Side-chain replacements in an antibody against a spore coat protein

The target is a spore coat protein from a Bacillota bacterium: MVQTQGLTPTESWFAHEQLSKEQLCLKKCGIYSNQIQDPQLKGSVQRLIDSCQRHVNALQGIVGQTNM

The starting antibody Fv, numbered sequentially along each chain, is: VH: QVQLVQSGAEVKKPGSSVKVSCKASGGLPKAYRISWVRQAPGQGLEWMGWIWMGVGTINYAQKFQGRVIITADESSNTAYMELNSLKSEDTAVYYCAKELFSYDLDDEDSDIYIMDIWGQGTMVTVSS VL: DIVLTQTPLSLPVSLGDQASISCRSSQSLVDSSGNNYLHWYLQKPGQSPKLLIYKASDRASGVPDRFSGSGSGTDFTLKISRVEAEDLGVYFCSQNLQKDTFTFGAGTKLELK

Co-folded model of the target and the binder:
Amino acid sequence: MVQTQGLTPTESWFAHEQLSKEQLCLKKCGIYSNQIQDPQLKGSVQRLIDSCQRHVNALQGIVGQTNM
Amino acid sequence: QVQLVQSGAEVKKPGSSVKVSCKASGGLPKAYRISWVRQAPGQGLEWMGWIWMGVGTINYAQKFQGRVIITADESSNTAYMELNSLKSEDTAVYYCAKELFSYDLDDEDSDIYIMDIWGQGTMVTVSS
Amino acid sequence: DIVLTQTPLSLPVSLGDQASISCRSSQSLVDSSGNNYLHWYLQKPGQSPKLLIYKASDRASGVPDRFSGSGSGTDFTLKISRVEAEDLGVYFCSQNLQKDTFTFGAGTKLELK
């Protein structure tokens, strides 16, 4: 398999799979947050969404450097 | 790269509603926040709320809670802002803005969202 | 609510002058890691606002190095080392210490004498 910009085939697979999981995390947390009325818990879930967003951005940067 | 294009100017009567659209295009992240900000003639900027595209959460400025409805069509990357029960003091240019996410992988407390890319603005005039 | 107070409200200049604009916050905008949640925008006549500086001192992409931001906590300054015609307009500071909400200062109009 052709190596793309420093990722092995296994590394590329992991990055894409992990990106998909983090994107799903964002959507699930959004649904949960919309159902939460307690302000402190909603704030905590919002901070989890920030973490998922950070992970998506980092993984997208890695994946976007490699095109097959 | 990323562009935000808003719907055209509107003239409205007091008591009516307005719905402004904001279509995002270009190299968009998988999830991102769109904020709405207004500016009355000769005045400063006033944040109204945001919607988190790809996530589905919304946050409103307390001043506008109950009068503004922010929605989206995520398949077309279009956000909408609807302002109800319009008054003459709602005459303003309404902007949408995409937020830049600034972060440091070594400091999770450093996450911050900053309005970076702005739409061209939509003039809404409320007059009888 | 966090209030941002900008001074001056109007700043007449000649081209080539150094300009300095102040933004003071009613609450500290720095976190325990030293990050300041204070940002600067320029709105040129007839245009949308444009991000200049974020996190007090970081220049946005494409912003010339004659723009510099400084300050921490409650007192912040934007400096323009040599004003050019394209720098004229209204400068706004903005904060989002709470991350999910924003407020703006009233603006400082940079204009020719």
């Amino acid at each position: 398999m052709v190596q793309t910009q420093g990722l092995t085939p296994t590394e590329s697979w992991f990055a894409h799979e992990q990106l998909s999981k983090e994107q799903l995390c964002l959507k699930k947390c959004g649904i949960y947050s919309n159902q939460i009325q307690d302000p402190q818990l909603k704030g905590s879930v919002q901070r989890l969404i920030d973490s998922c967003q950070r992970h998506v951005n980092a993984l997208q940067g890695i994946v976007g450097q490699t095109n097959m | 790269q990323v562009q935000l294009v808003q719907s055209g100017a509107e003239v409205k009567k007091p008591g009516s509603s307005v719905k402004v659209s904001c279509k995002a295009s270009g190299g968009l992240p998988k999830a991102y926040r769109i904020s709405w900000v207004r500016q009355a003639p000769g005045q400063g900027l006033e944040w109204m709320g945001w919607i988190w595209m790809g996530v589905g959460t919304i946050n409103y400025a307390q001043k506008f809670q109950g009068r503004v409805i922010i929605t989206a069509d995520e398949s077309s990357n279009t956000a909408y802002m609807e302002l109800n029960s319009l008054k003459s003091e709602d005459t303003a240019v309404y902007y949408c803005a995409k937020e830049l996410f600034s972060y440091d992988l070594d400091d999770e407390d450093s996450d911050i969202y900053i309005m970076d890319i702005w739409g061209q603005g939509t003039m809404v005039t409320v007059s009888s | 609510d966090i209030v941002l107070t900008q001074t001056p409200l109007s700043l007449p200049v000649s081209l080539g002058d150094q300009a300095s604009i102040s933004c003071r916050s009613s609450q500290s905008l720095v976190d325990s890691s030293g990050n300041n949640y204070l940002h600067w925008y320029l709105q040129k006549p007839g245009q949308s606002p444009k991000l200049l500086i974020y996190k007090a001192s970081d220049r946005a992409s494409g912003v010339p190095d004659r723009f510099s931001g400084s300050g921490s906590g409650t007192d912040f300054t934007l400096k323009i080392s040599r004003v050019e015609a394209e720098d004229l307009g209204v400068y706004f500071c903005s904060q989002n210490l709470q991350k999910d909400t924003f407020t703006f200062g009233a603006g400082t109009k940079l204009e020719l004498k």

All structures and outcomes here are computed predictions, untested by experiment.

The first trial is heavy-chain Tyr113Arg, and predicted binding is far worse than that of the parent sequence, the best design so far. In CDR-H3, Tyr113 lies against target Asp50 and hydrogen-bonds to it. Arginine might seem a natural partner for an aspartate, but the variant cannot be docked reliably, which suggests that opposite charge is no substitute for the ring.

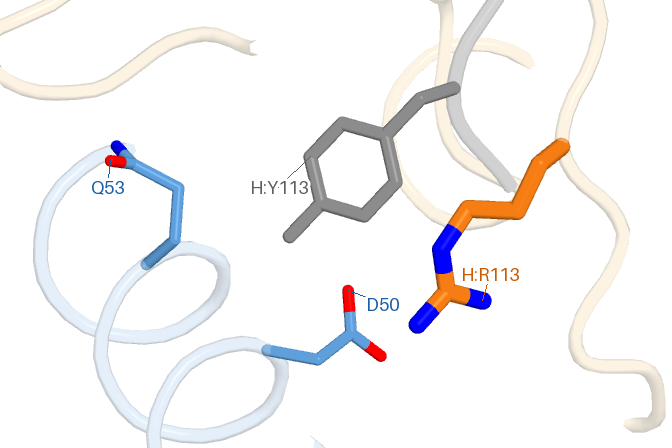
Heavy-chain Tyr113Arg near target Asp50 and Gln53, with the old side chain in gray, the new one in orange and target residues in blue. Only one of the repeated predictions is pictured each time, with dashes for its possible hydrogen bonds; the text counts only contacts that most of the models share.

In a word, the prediction for heavy-chain Phe101Ala is worse. This CDR-H3 phenylalanine rests against target Gln53 and Arg54. With alanine, the binding position becomes uncertain, probably because a methyl group cannot cover the same surface.

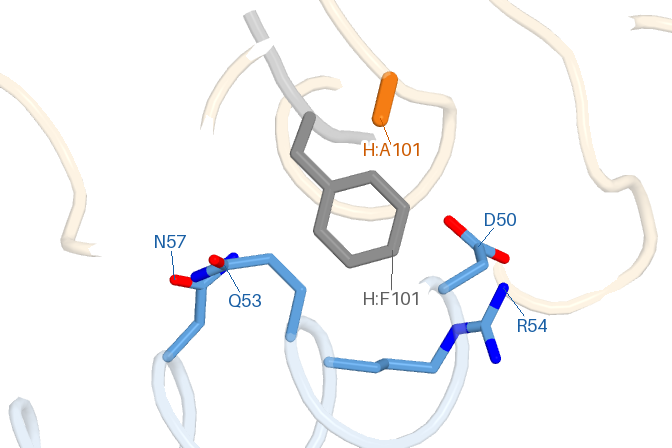
Heavy-chain Phe101Ala with target Asp50, Gln53, Arg54 and Asn57.

Heavy-chain Trp50Tyr has a predicted consequence for complex formation: a loss. Trp50, in CDR-H2, only grazes target Gln46, yet tyrosine leaves no dependable model of the complex. So faint a contact does not explain the result.

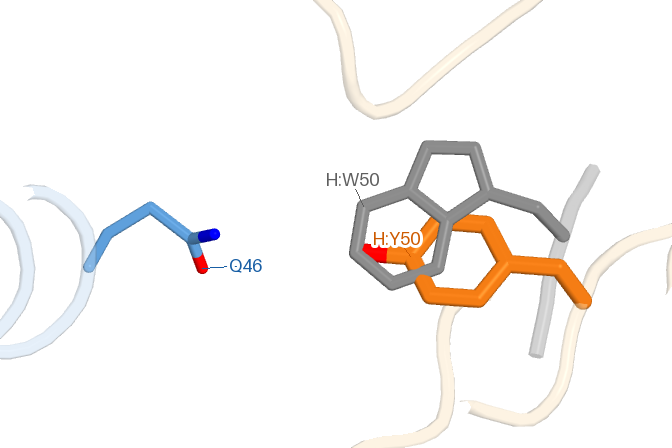
Heavy-chain Trp50Tyr beside target Gln46.

After heavy-chain Val55Ile, predicted binding is on par with the parent sequence, which is retained. Val55 in CDR-H2 meets the hydrophobic target residues Leu26 and Ile49, whereas isoleucine keeps only Leu26. Heavy-chain Ala31 and Trp52 lose their hydrogen bonds to target Gln53, but new contacts, including a backbone bond from heavy-chain Ile58 to target Asn34, may compensate.

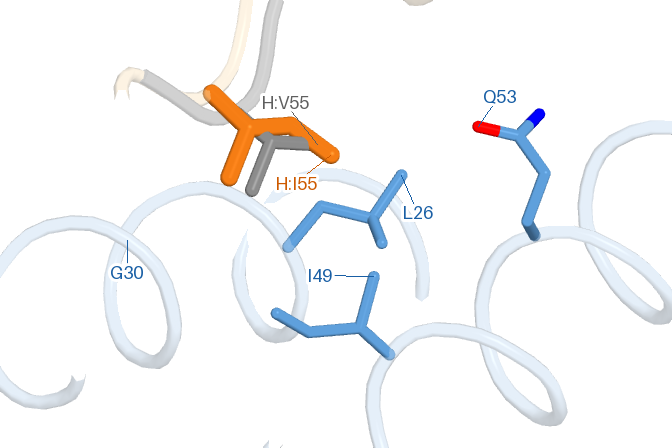
Heavy-chain Val55Ile with target Leu26, Gly30, Ile49 and Gln53.

The computed verdict on light-chain Lys99Gly is far worse. This CDR-L3 lysine just brushes target Arg47 and Asp50, but with glycine the antibody has no convincing placement. The contacts say little about why, though glycine may make the loop too flexible.

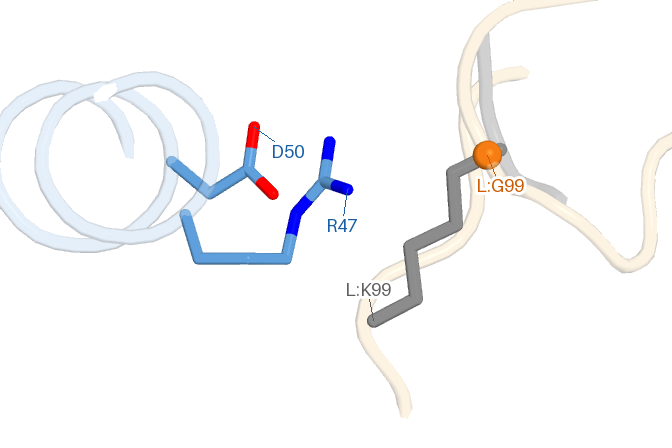
Light-chain Lys99Gly near target Arg47 and Asp50, with the variant laid onto the earlier design's pose.

For heavy-chain Gly56Ala, the expected effect on complex formation is no real difference, and the parent sequence stays. Both residues hydrogen-bond from the CDR-H2 backbone to target Asn34, an interaction that needs no side chain. Other contacts reshuffle, and heavy-chain Ala31 and Trp52 again let go of their bonds to target Gln53.

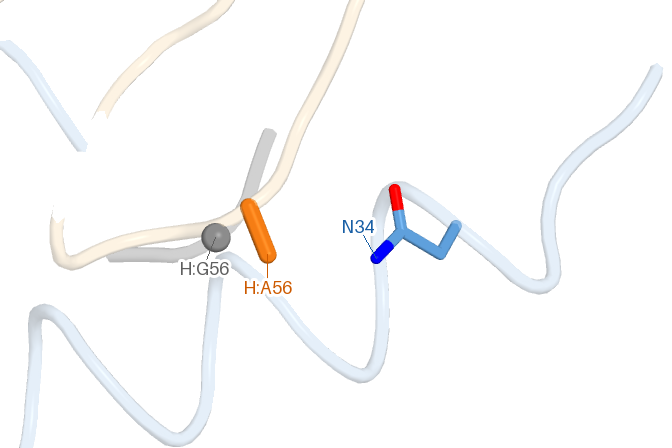
Heavy-chain Gly56Ala beside target Asn34.

With light-chain Asp100Glu, predicted binding is worse than that of the parent sequence. Asp100 in CDR-L3 forms a salt bridge with target Arg47. Glutamate keeps the charge but reaches farther, and the modelled complex becomes unreliable, so length appears to matter too.

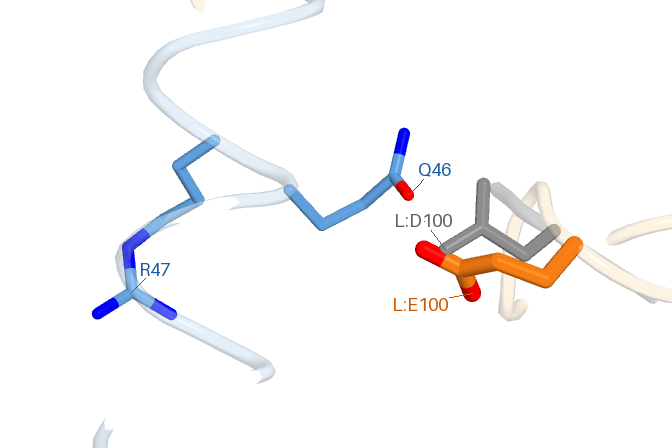
Light-chain Asp100Glu with target Gln46 and Arg47.

Summed up in a word, heavy-chain Phe101Trp is predicted to be worse. The larger ring replaces the one lying against target Gln53 and Arg54, and no clear binding position emerges. Since alanine also does worse, the site seems to need a close fit.

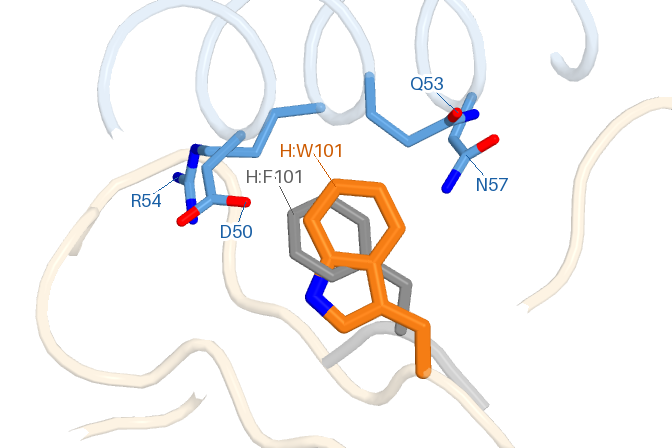
Heavy-chain Phe101Trp with target Asp50, Gln53, Arg54 and Asn57.

Heavy-chain Lys30Phe brings a predicted gain in complex formation and becomes the parent sequence. In CDR-H1, lysine touches only target Gln23, while phenylalanine also reaches Leu26 and Lys27. The ring probably buries more nonpolar surface, and it removes a positive charge near target Lys27. In CDR-H3, heavy-chain Asp104 gains a backbone hydrogen bond to target Arg54 as Leu105 stops packing there.

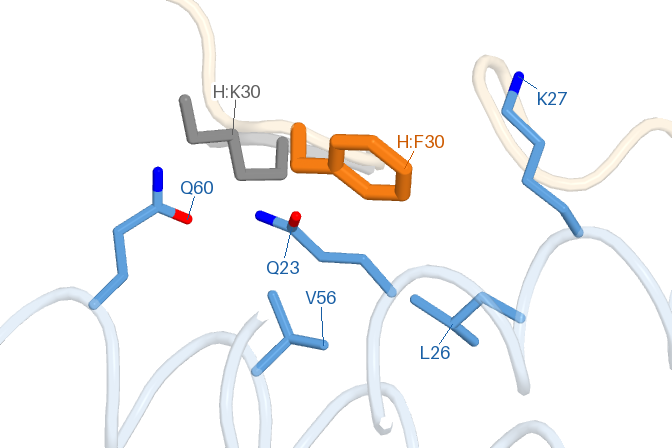
Heavy-chain Lys30Phe with target Gln23, Leu26, Lys27, Val56 and Gln60.

After heavy-chain Trp52Pro, predicted binding falls far below that of the new parent sequence. Trp52 in CDR-H2 leans on target Ile49 and Gln53 and hydrogen-bonds to the latter. Proline cannot donate a hydrogen bond and may distort the loop, and the variant has no trustworthy placement.

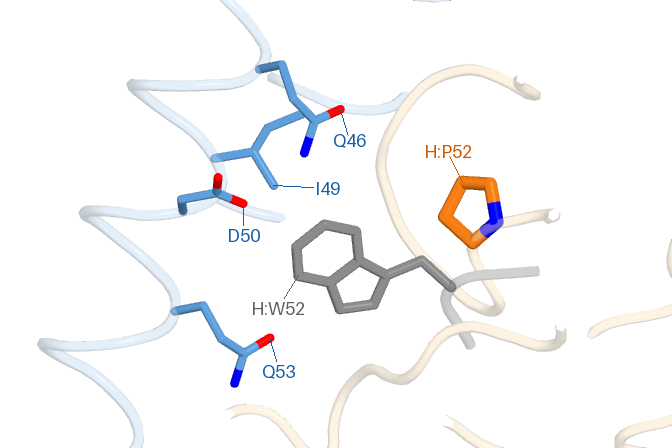
Heavy-chain Trp52Pro with target Gln46, Ile49, Asp50 and Gln53.

The one-word forecast for heavy-chain Val55Thr is worse. Like isoleucine, threonine keeps target Leu26 and loses Ile49, so that loss alone is unlikely to be the cause. Its hydroxyl may suit this hydrophobic patch poorly, and the salt bridge from heavy-chain framework Glu74 to target Lys27 also disappears.

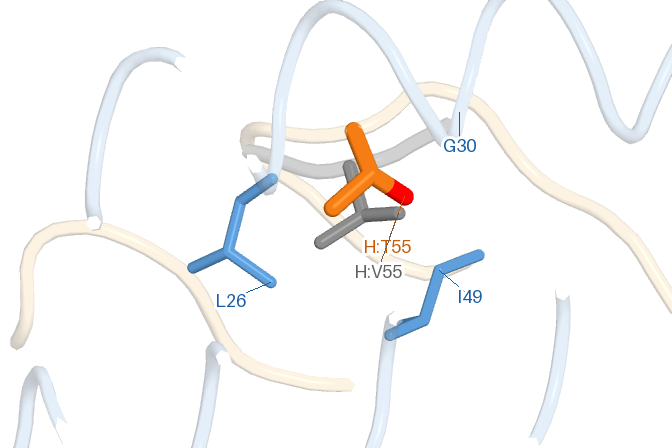
Heavy-chain Val55Thr with target Leu26, Gly30 and Ile49.

For heavy-chain Asp111Tyr, the computed effect on complex formation is a gain, and the replacement is carried forward. This CDR-H3 aspartate forms a salt bridge with target Arg54. Tyrosine gives that up to lie against target Asp50 and hydrogen-bond to it, while heavy-chain Tyr113 also settles against Asp50. A neutral ring with a hydroxyl plausibly suits this acidic neighbor better than another carboxylate.

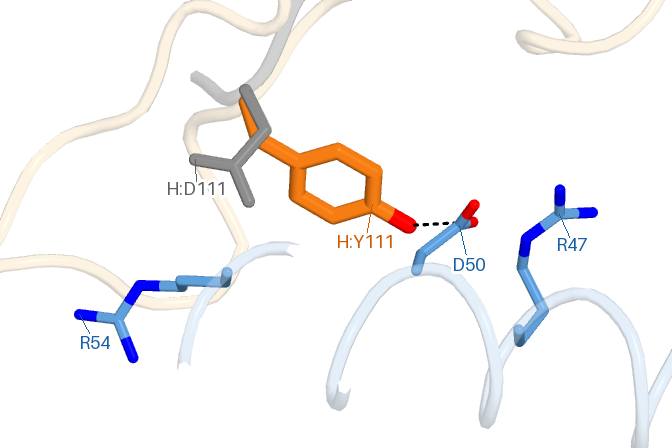
Heavy-chain Asp111Tyr with target Arg47, Asp50 and Arg54.

With heavy-chain Ala31Gln, expected binding is far worse than that of the parent sequence. Ala31 in CDR-H1 hydrogen-bonds to target Gln53 through its backbone. Glutamine leaves the docking in doubt, perhaps because there is no room for a long side chain so close to the helix.

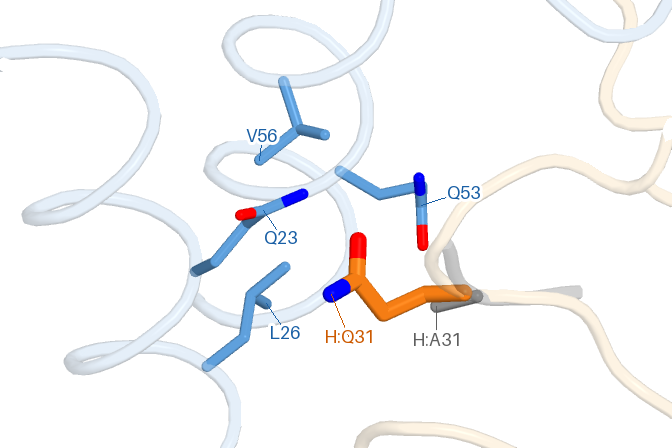
Heavy-chain Ala31Gln with target Gln23, Leu26, Gln53 and Val56.

In short, heavy-chain Thr57Ile is predicted to be worse. Both side chains sit against target Gly30 from CDR-H2, but in the variant heavy-chain Tyr113 no longer rests on target Asp50. The local contact offers no explanation, although extra bulk or the missing hydroxyl could contribute.

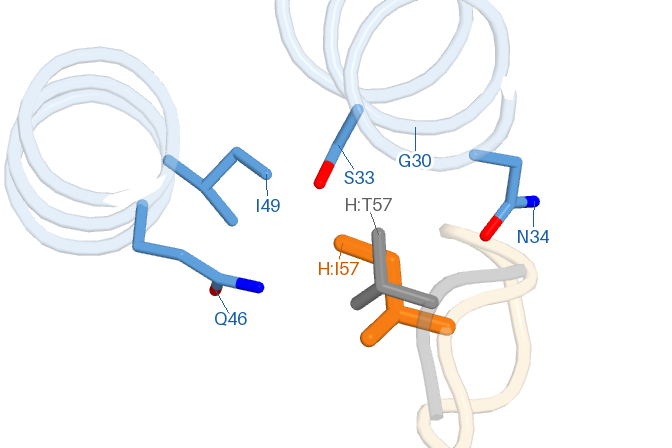
Heavy-chain Thr57Ile with target Gly30, Ser33, Asn34, Gln46 and Ile49.

Heavy-chain Leu105Asp means a large predicted loss for complex formation. In the parent sequence, this CDR-H3 leucine makes a backbone hydrogen bond to target Arg54, whereas aspartate holds no lasting contact. The antibody shifts, forming new CDR-H1 contacts while heavy-chain Trp52 leaves target Gln53 and heavy-chain Val55 leaves target Leu26. Another charge in an already acidic loop may alter its shape.

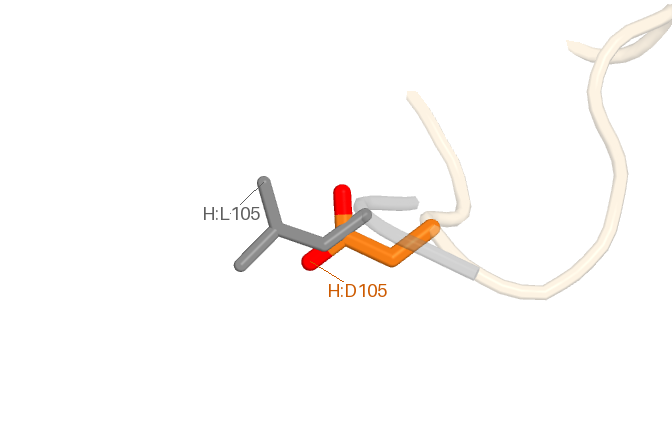
Heavy-chain Leu105Asp, with the old binder laid onto the new pose and no target residues drawn.

After heavy-chain Trp52His, predicted binding is better than that of the parent sequence, so histidine is kept. It gives up tryptophan's packing against target Ile49 and Gln53 but preserves the hydrogen bond to Gln53, and light-chain Lys99 now rests against target Arg47. Taken with the proline result, this suggests that a hydrogen-bonding ring matters more here than bulk.

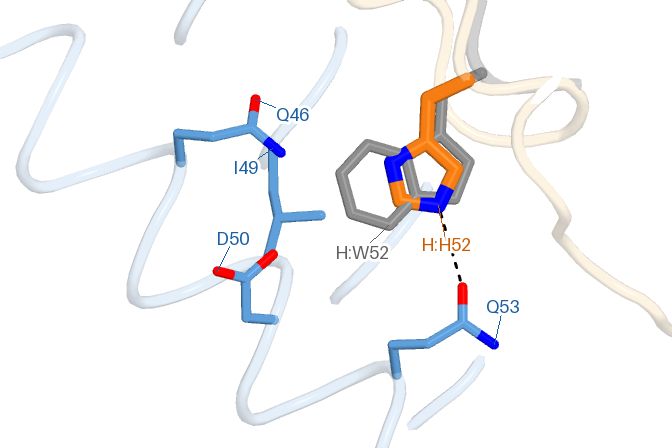
Heavy-chain Trp52His with target Gln46, Ile49, Asp50 and Gln53.

Put briefly, the prediction for heavy-chain Tyr111Val is far worse. Valine touches target Asp50 and Arg54 but cannot make tyrosine's hydrogen bond to Asp50. Heavy-chain Glu108 loses target Arg54, and light-chain Lys99 and Asp100 both lose target Arg47. Removing the original negative charge thus seems insufficient without tyrosine's reach and hydroxyl.

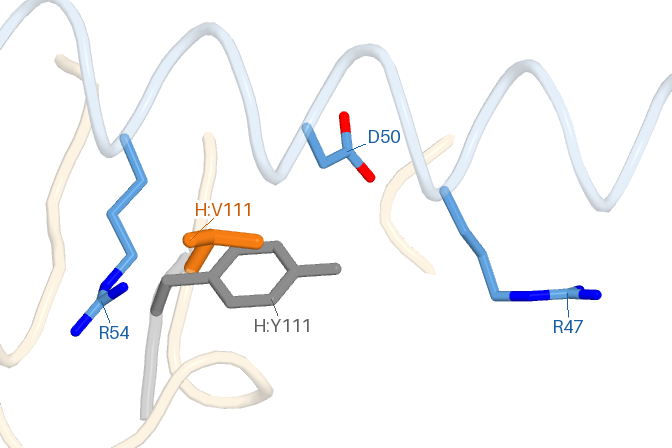
Heavy-chain Tyr111Val with target Arg47, Asp50 and Arg54.

For heavy-chain Phe101Tyr, the modelled consequence for complex formation is a large loss. Tyrosine keeps the packing against target Gln53 and Arg54 and adds a hydrogen bond to the backbone of target Asp50, while light-chain Lys99 slips off target Arg47. These changes hardly explain so large a drop, but even a hydroxyl may upset a close fit.

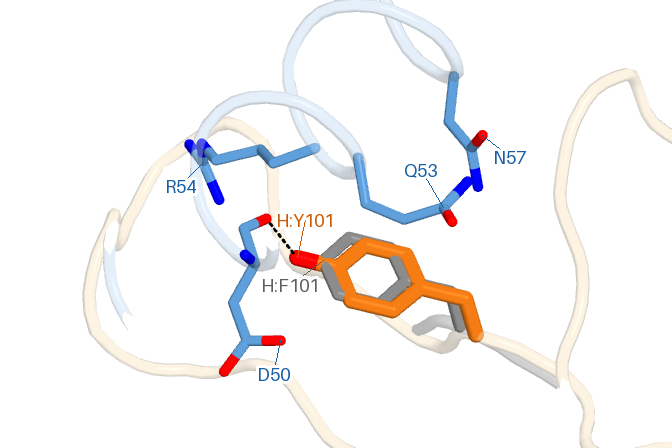
Heavy-chain Phe101Tyr with target Asp50, Gln53, Arg54 and Asn57.

The best design carries heavy-chain Lys30Phe + Trp52His + Asp111Tyr. It is predicted to bind far better than the starting antibody, with moderate confidence in the modelled interface.

Its sequence is: VH: QVQLVQSGAEVKKPGSSVKVSCKASGGLPFAYRISWVRQAPGQGLEWMGWIHMGVGTINYAQKFQGRVIITADESSNTAYMELNSLKSEDTAVYYCAKELFSYDLDDEDSYIYIMDIWGQGTMVTVSS VL: DIVLTQTPLSLPVSLGDQASISCRSSQSLVDSSGNNYLHWYLQKPGQSPKLLIYKASDRASGVPDRFSGSGSGTDFTLKISRVEAEDLGVYFCSQNLQKDTFTFGAGTKLELK

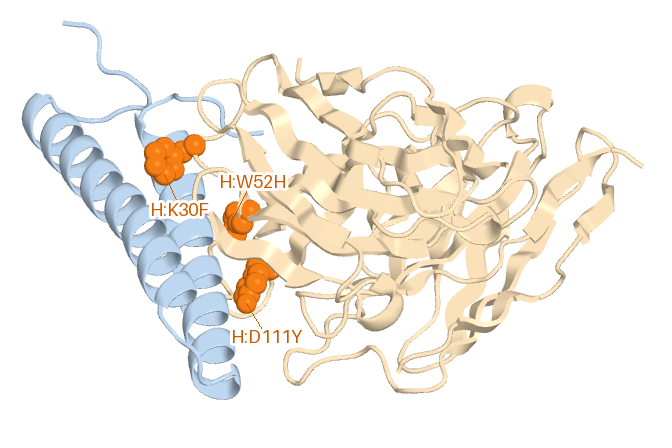
The whole final complex, with the target in pale blue, the binder in pale orange and side chains that differ from the start as orange spheres.

Against this target, the predictions favor rings matched to its helical surface. In the heavy chain, that means Phe30 over target Gln23, Leu26 and Lys27, Phe101 against target Gln53 and Arg54, and Tyr111 and Tyr113 hydrogen-bonding to target Asp50. They also favor a compact hydrogen-bonding ring at heavy-chain position 52 for target Gln53, a small residue at 31, and nonpolar valine or isoleucine at 55 for target Leu26. Heavy-chain Trp50 and Thr57, which meet target Gln46 in the best design, are worth keeping, as is Leu105 by target Arg54. Salt bridges from heavy-chain Glu74 to target Lys27 and from light-chain Asp100 to target Arg47 round out the interface.

The predictions weigh against resizing heavy-chain Phe101, lengthening heavy-chain Ala31 or light-chain Asp100, and placing proline at heavy-chain position 52 or glycine at light-chain position 99. They also discourage trading the tyrosines at target Asp50 for side chains without a ring, or adding a charge merely because an opposite one lies nearby, as at heavy-chain positions 105 and 113.